Biochemist: The target is a DUF6894 domain-containing protein from Hyphomicrobiales: MPKYRFTTDDGKKVDRGDNPLDFADDKAATDAAQEALADMVHEVLPNGNSVDLTADVEDIAGKKIYHASLKFRGETADEGRARAAQLDAEADAAVDAVAKALDPDRNKTPN

The starting minibinder is: PRRRVRVLRPGPGAAARRVLLSILGIDFDPNRRYQFDIHFRSPDSNLTLTVIIDGDDVYYFLQ

The two are predicted to dock like this:
């Protein structure tokens, strides 16, 4: 039965699998990596504002066969409104800059 | 209150579904918005799953 090594990172600790695990084939090993990522999601979230999770699979020869990662961000409604307002302001500035560049007279006279 | 789930594109099956179901099983704070960017990479494929949880609404996209 083929053997694989898993390395996982939950944002705090890297767990290098010292003991290889037996799987029928690469697909079974990659399915297990997806499940490991899903388990880390439940153990870490919904804590904090952000985390980066990874799971990597190598065969016994050291060839990398799979990488799964998850980036998470949480925010309050107030934080979301602040970011949306910032993006709106940046968009308005960009629109105004384009309008000035397209004005044939390059003139800011209000009508 | 009922959570609404939208499938914006049929996914490649079990891989994305497994992680998505794990995320959907979490009891999220209804006063927070969450975004997940998930990447699956193998020698012959590269898949990104984005999940947004916003109060009662859940959206996800595969690309």
């Amino acid at each position: 039965m083929p053997k694989y090594r898993f390395t996982t990172d939950d944002g705090k600790k890297v767990d290098r699998g010292d003991n290889p695990l037996d799987f029928a084939d690469d697909k079974a090993a990659t399915d297990a990596a997806q499940e490991a990522l899903a388990d880390m999601v439940h153990e870490v979230l919904p804590n904090g504002n952000s985390v980066d999770l990874t799971a990597d699979v190598e065969d016994i020869a050291g060839k990398k066969i799979y990488h799964a990662s998850l980036k998470f961000r949480g925010e309050t409604a107030d934080e979301g409104r602040a970011r949306a307002a910032q993006l709106d302001a940046e968009a308005d500035a960009a629109v105004d800059a384009v309008a000035k560049a397209l004005d044939p007279d390059r003139n800011k006279t209000p009508n | 209150p009922r959570r609404r789930v939208r499938v914006l594109r049929p996914g490649p099956g079990a891989a994305a579904r497994r992680v998505l179901l794990s995320i959907l099983g979490i009891d999220f704070d209804p006063n927070r918005r969450y975004q997940f960017d998930i990447h699956f990479r193998s020698p012959d494929s590269n898949l990104t799953l984005t999940v947004i949880i916003d109060g009662d609404d859940v959206y996800y996209f595969l690309q």

All structures and binding changes here are computed predictions, not observations.

The first trial changes binder Val19 to Ile and Ile26 to Leu. Val19, in the helix, grazes target Gln34, Leu37 and Leu70; Ile26, in a loop, rests against target Val41, His42, Leu45 and Pro46. Is the predicted effect on affinity positive, negative or null?

Structural biologist: About null, so the starting design remains the parent, our running best. Ile19 settles against target Leu37 and Ala38, and Leu26 keeps the same partners, but binder Arg32 loses its hydrogen bond to target Asn49.

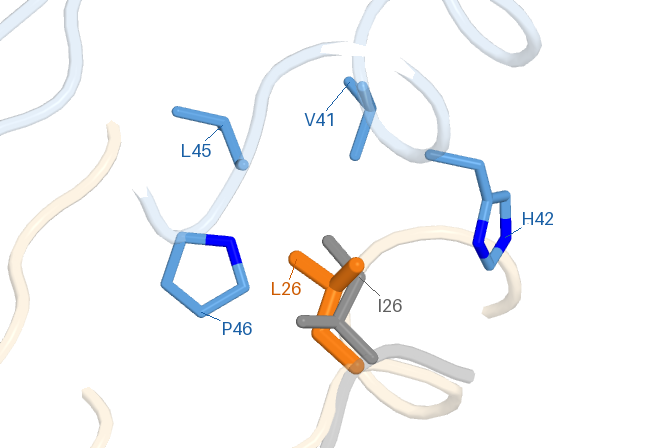
Ile26 to Leu, old side chain gray and new orange, with target Val41, His42, Leu45 and Pro46 in blue. The close-ups each come from a single predicted structure, whose polar contacts are dashed; the discussion ignores those that don't recur across predictions.

Biochemist: Next come Val19 to Tyr, Ser22 to Asn, Arg32 to Thr and Ile38 to Val. Helical Ser22 hydrogen-bonds to target Ala38 and His42; on the binder's first strand, Arg32 meets target Asn49 and Glu75, and Ile38 target Leu70. Is predicted binding up, down or flat?

Structural biologist: Down. Tyr19 gains a hydrogen bond to target Ala38's backbone, but Asn22 and Thr32 lack their predecessors' hydrogen bonds, which may outweigh it.

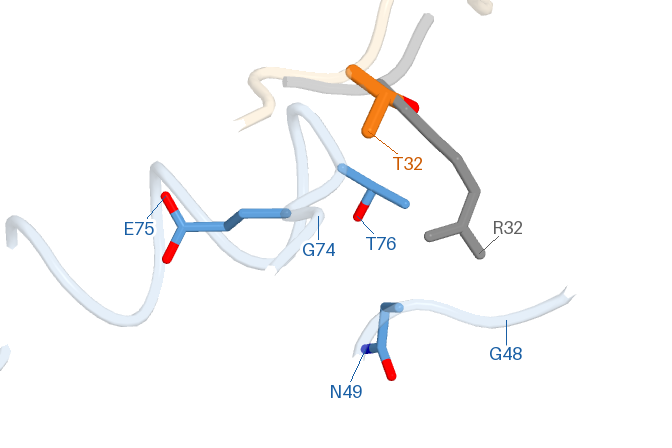
Arg32 to Thr, beside target Asn49, Gly74, Glu75 and Thr76.

Biochemist: Do Gln35 to Asp and Ile38 to Ser improve predicted binding? Gln35 pairs backbone to backbone with target Arg73.

Structural biologist: No, it declines sharply, and no reliable pose emerges. Small, polar serine may cover target Leu70 poorly, though neither edit is isolated.

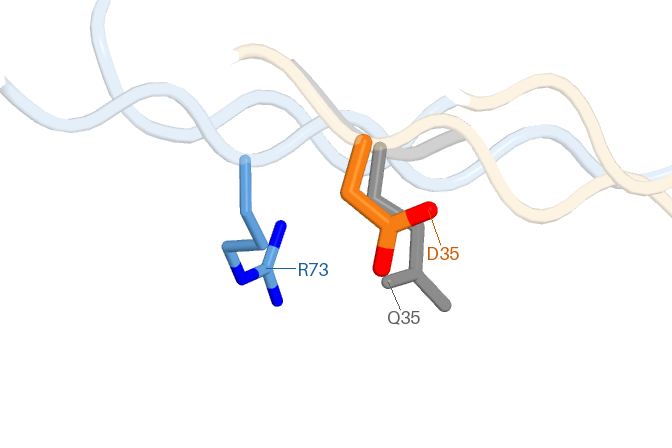
Gln35 to Asp, beside target Arg73.

Biochemist: Evaluate Ser22 to Asn, Arg33 to Lys, Phe36 to Ile and Asp37 to Ser. Phe36 contacts target Leu45, Leu70 and Phe72, while Arg33 and Asp37 pair with the target backbone at Glu75 and Lys71.

Structural biologist: Predicted affinity decreases. Those pairings survive, but Ile36 misses target Leu45, Asn22 loses serine's hydrogen bonds, and binder Arg18 leaves the target helix. Looser packing is a plausible cause.

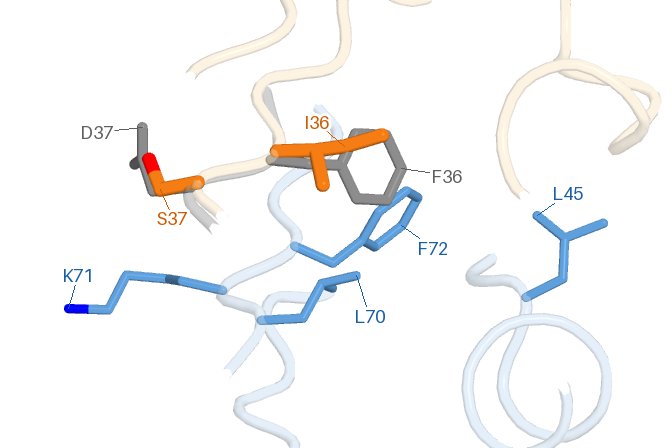
Phe36 to Ile and Asp37 to Ser, with target Leu45, Leu70, Lys71 and Phe72.

Biochemist: Do Gln35 to Glu and Ile38 to Val, opposite target Arg73 and Leu70, weaken or strengthen binding?

Structural biologist: Neither; the prediction is steady. Val38 still reaches target Leu70, and Glu35 adds a salt bridge to target Arg73, perhaps offset by the cost of shedding water.

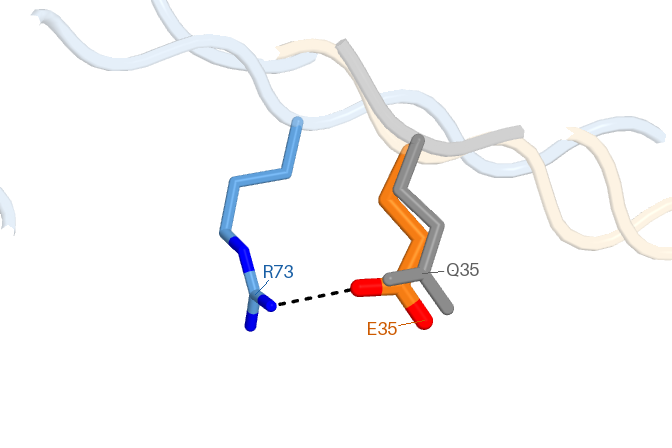
Gln35 to Glu, beside target Arg73.

Biochemist: Take Ala15 to Tyr, Phe36 to Glu, Asp37 to Arg and Arg41 to Tyr. Helical Ala15 touches target Gln34, and Arg41 pairs with target His67's backbone. Positive, negative or null?

Structural biologist: Strongly negative in the prediction, with no dependable placement. I suspect the charge replacing Phe36 among hydrophobic residues, but any of the edits could contribute.

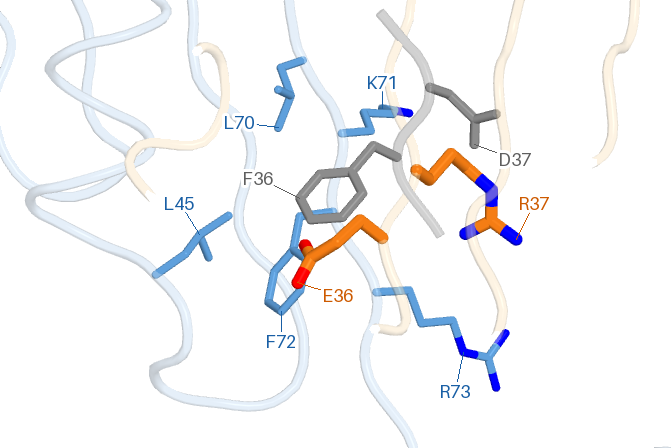
Phe36 to Glu and Asp37 to Arg, laid onto the parent's pose near target Leu45, Leu70, Lys71 and Phe72.

Biochemist: Now Val19 to Trp, Phe36 to Val, Ile38 to Ser and Arg41 to Asn. The first three positions all border target Leu70. Up, down or flat?

Structural biologist: Predicted binding is far down, and the pose is uncertain. Shrinking binder residues 36 and 38 probably removes hydrophobic cover, while tryptophan may crowd the helix.

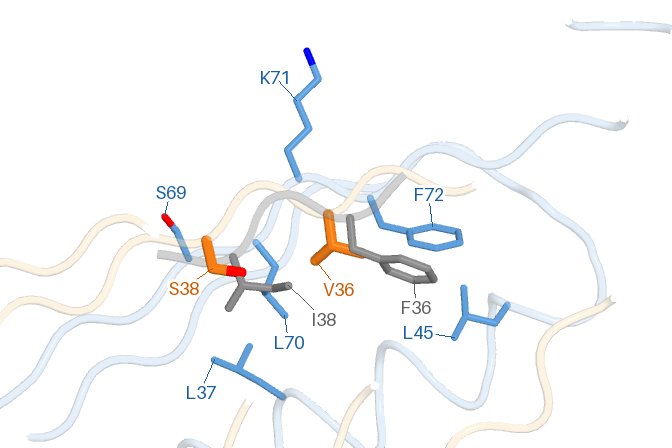
Phe36 to Val and Ile38 to Ser, with target Leu37, Leu45, Leu70 and Phe72.

Biochemist: Does binding improve with Arg18 to Lys, Arg33 to Ile and Phe36 to Asn? Helical Arg18 lies against target Gln34 and Glu35.

Structural biologist: No, it is predicted to fall steeply. There are no trustworthy contacts to read, but asparagine seems a poor substitute for a ring facing leucines.

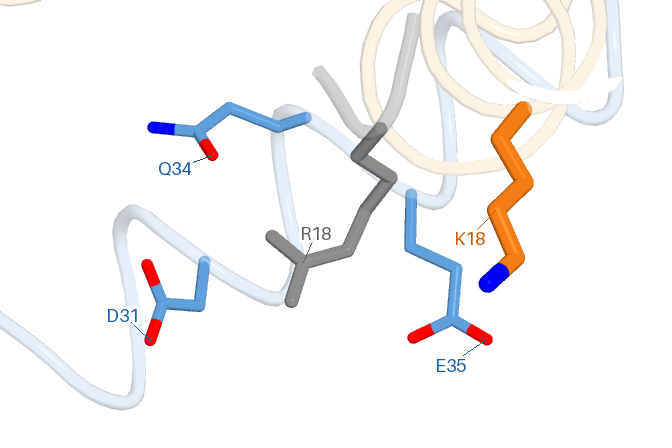
Arg18 to Lys, laid onto the parent's pose near target Asp31, Gln34 and Glu35.

Biochemist: Evaluate Ile23 to Phe with Phe36 to Asn. Helical Ile23 only brushes target Val41 and Leu70.

Structural biologist: Computed affinity decreases greatly, with no settled pose. A ring added on the helix apparently cannot replace the one removed from the strand.

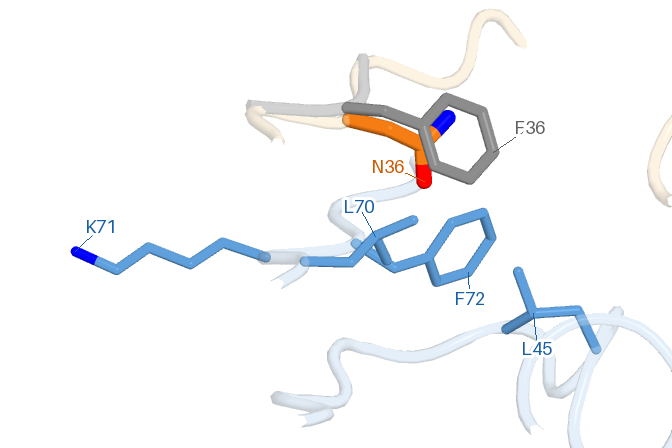
Phe36 to Asn, with target Leu45, Leu70 and Phe72.

Biochemist: Do Ile23 to Met and Asn31 to Leu weaken or strengthen binding? Asn31, in a loop, shares a backbone hydrogen bond with target Ala77.

Structural biologist: They greatly weaken predicted binding and leave the pose unresolved. Asparagine might support a turn that leucine disfavors, but the contacts don't explain this.

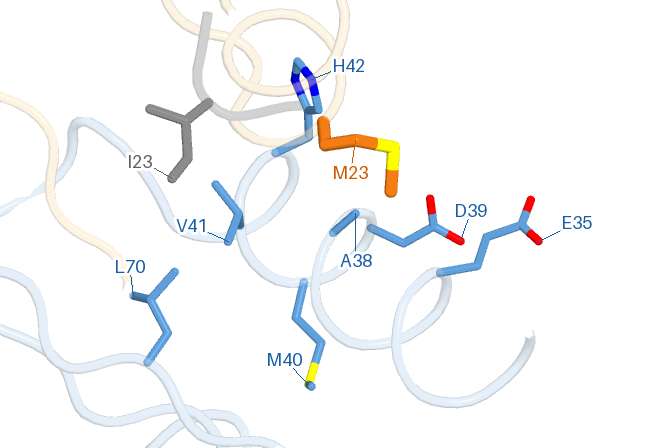
Ile23 to Met, laid onto the parent's pose near target Ala38, Val41, His42 and Leu70.

Biochemist: Next are Ile26 to Leu, Arg33 to Asn, Gln35 to Ser and His39 to Asp. The three strand residues pair with target Glu75, Arg73 and Ser69. Positive, negative or null?

Structural biologist: Positive for predicted affinity, so this becomes the parent. Backbone pairing holds, binder Tyr34 gains contact with target Pro46, and binder Arg32 with target Gly74. Target His42 loses its contact with binder residue 26 and its hydrogen bonds to binder Ser22. The strand may sit better, but no single edit earns the credit.

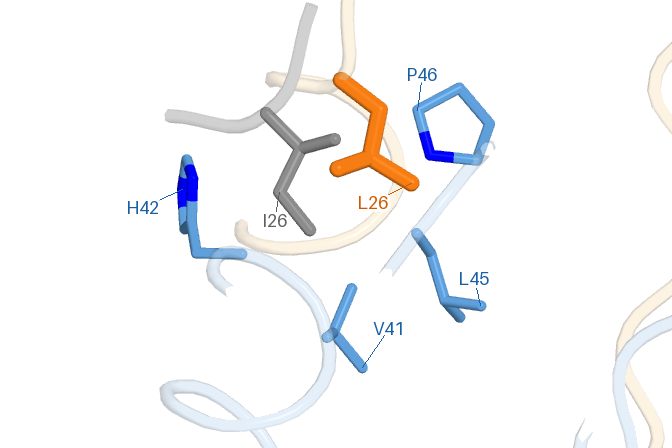
Ile26 to Leu, with target Val41, His42, Leu45 and Pro46.

Biochemist: What about Ser22 to Ala with Ile38 to Val? Ser22 now hydrogen-bonds to target Ala38 and touches target Val41. Up, down or flat?

Structural biologist: Predicted binding is up, and both edits carry forward. Ala22 nestles against target Ala38, Val41 and His42, while binder Ile23 joins Val38 on target Leu70. A small nonpolar residue may let the helices fit closer, though Val38 could also contribute.

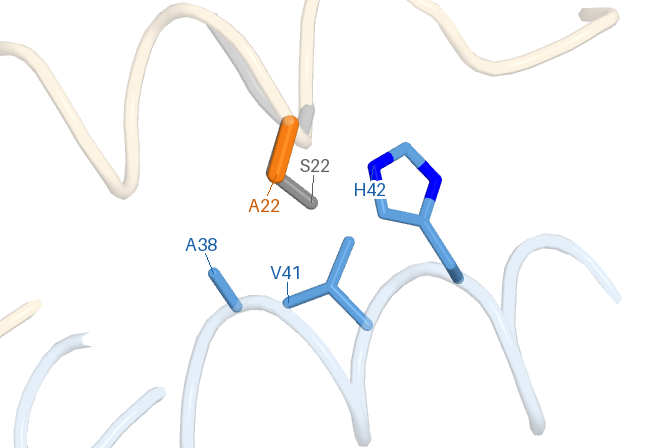
Ser22 to Ala, with target Ala38, Val41 and His42.

Biochemist: Do Asn33 to Arg and Asp39 to His, restoring the original residues opposite target Glu75 and Ser69, improve on this parent?

Structural biologist: No, predicted binding is on a par, and the parent stays. Arg33 reaches target Ala77 and Gly80 but nears the like charge of target Arg81. Backbone pairing persists and probably matters more than these side chains.

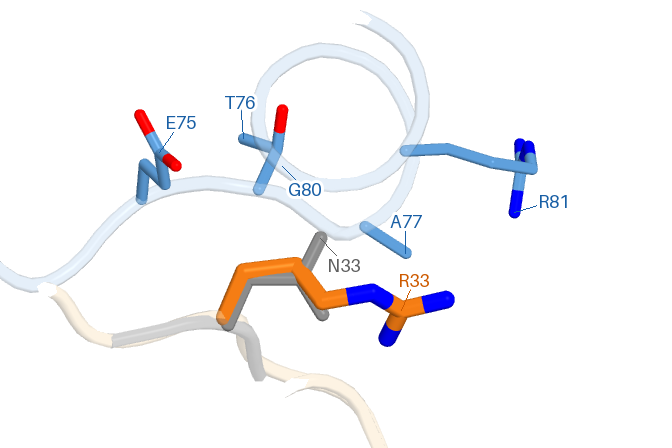
Asn33 to Arg, with the parent laid onto the new pose near target Glu75, Ala77, Gly80 and Arg81.

Biochemist: Evaluate Ala15 to Asp and Leu26 to Trp. Ala15 meets target Gln34; Leu26 meets target Val41, Leu45 and Pro46.

Structural biologist: Predicted affinity decreases sharply. Asp15 gains a backbone hydrogen bond to target Gln34 but sits near target Asp31. Trp26 misses target Val41, and binder Phe28 leaves target Pro46. Charge repulsion and excess bulk are both plausible.

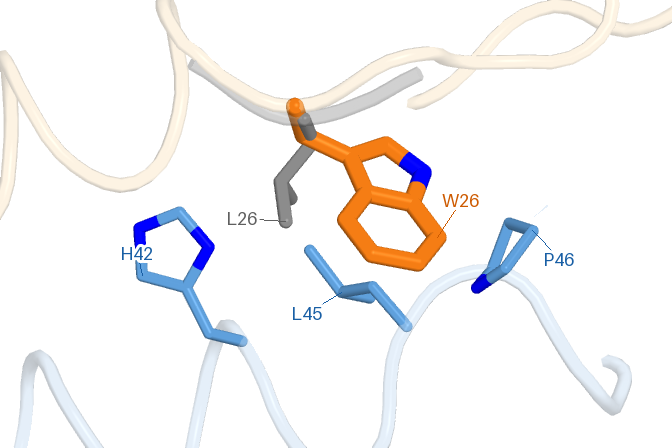
Leu26 to Trp, with the parent laid onto the new pose near target His42, Leu45 and Pro46.

Biochemist: Do Gly13 to Ser, Val19 to Ile and Asp54 to Glu weaken or strengthen binding? Val19 skims the target; Gly13, in a loop, and Asp54, on the second strand, make no lasting contact.

Structural biologist: They strengthen predicted binding, giving a new parent. Ile19 reaches target Leu37 and Ala38, binder Arg18 hydrogen-bonds to target Asp31's backbone, and Ser13 and Glu54 still lack steady contacts. Isoleucine may fill a gap, but it brought no gain in the first trial, so its surroundings or the other edits may matter.

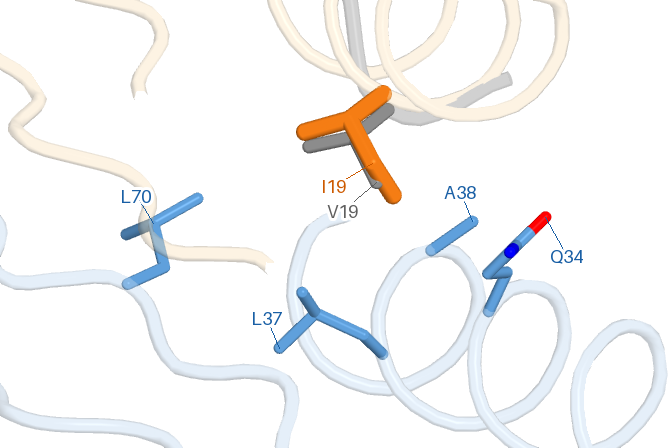
Val19 to Ile, with target Gln34, Leu37, Ala38 and Leu70.

Biochemist: Consider Arg3 to Leu, Asn33 to Arg and Leu62 to Val. Only Asn33 steadily engages the target, through its backbone. Positive, negative or null?

Structural biologist: Essentially null in the prediction, so the parent stands. Arg33 adds a salt bridge to target Glu75, again suggesting that charge pairs along this strand offer little.

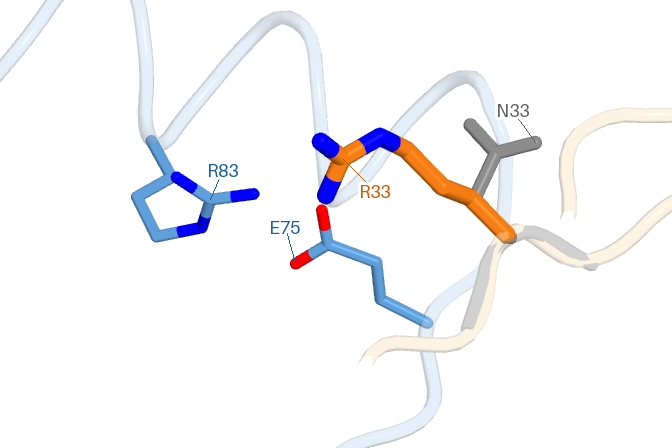
Asn33 to Arg, with target Glu75 and Arg83.

Biochemist: Take Ala15 to Leu, Arg18 to His and Ala22 to Ser. All face the target helix, where Arg18 hydrogen-bonds to target Asp31 and Gln34. Up, down or flat?

Structural biologist: Predicted binding is down. Leu15 reaches target Tyr66, and His18 and Ser22 hydrogen-bond to target Glu35 and His42. That apparently fails to replace arginine's bonds and alanine's fit against target Ala38 and Val41.

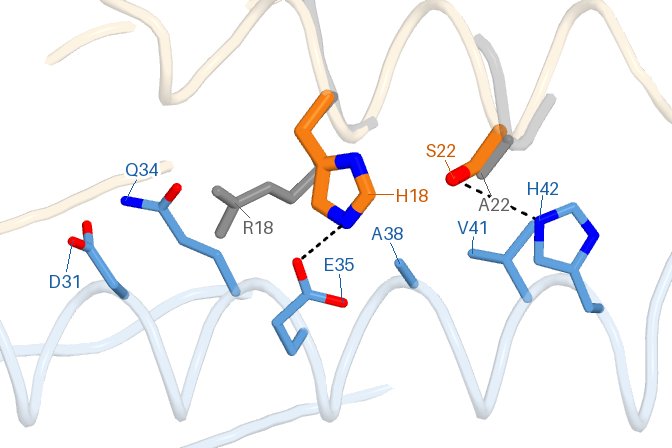
Arg18 to His and Ala22 to Ser, with target Asp31, Gln34, Glu35, Ala38, Val41 and His42.

Biochemist: Which design is best overall?

Structural biologist: The one from the fifteenth trial, predicted to bind far better than the start, with a confidently modelled interface: PRRRVRVLRPGPSAAARRILLAILGLDFDPNRNYSFDVDFRSPDSNLTLTVIIEGDDVYYFLQ

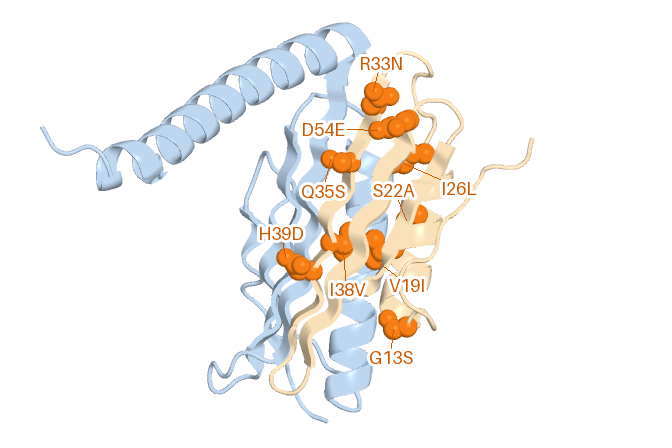
The final complex, target pale blue and binder pale orange, with side chains that differ from the start as orange spheres.

Biochemist: What does this target want from a binder?

Structural biologist: The predictions favor a strand whose residues 33, 35, 37, 39 and 41 pair with the target backbone from Glu75 to His67. Between them, they favor aromatic Phe36 against target Leu45, Leu70 and Phe72, and valine or isoleucine at 38. Along the target helix, they favor a binder with small residues at 15 and 22, long, hydrogen-bonding Arg18, and aliphatic side chains at 19, 23 and 26.

Because the edits come in groups, individual preferences remain inferences. Still, the predictions show little benefit from extra salt bridges on the strand, and argue against a smaller or polar residue at binder position 36, serine at 38, an acid at 15 and a bulky ring at 26.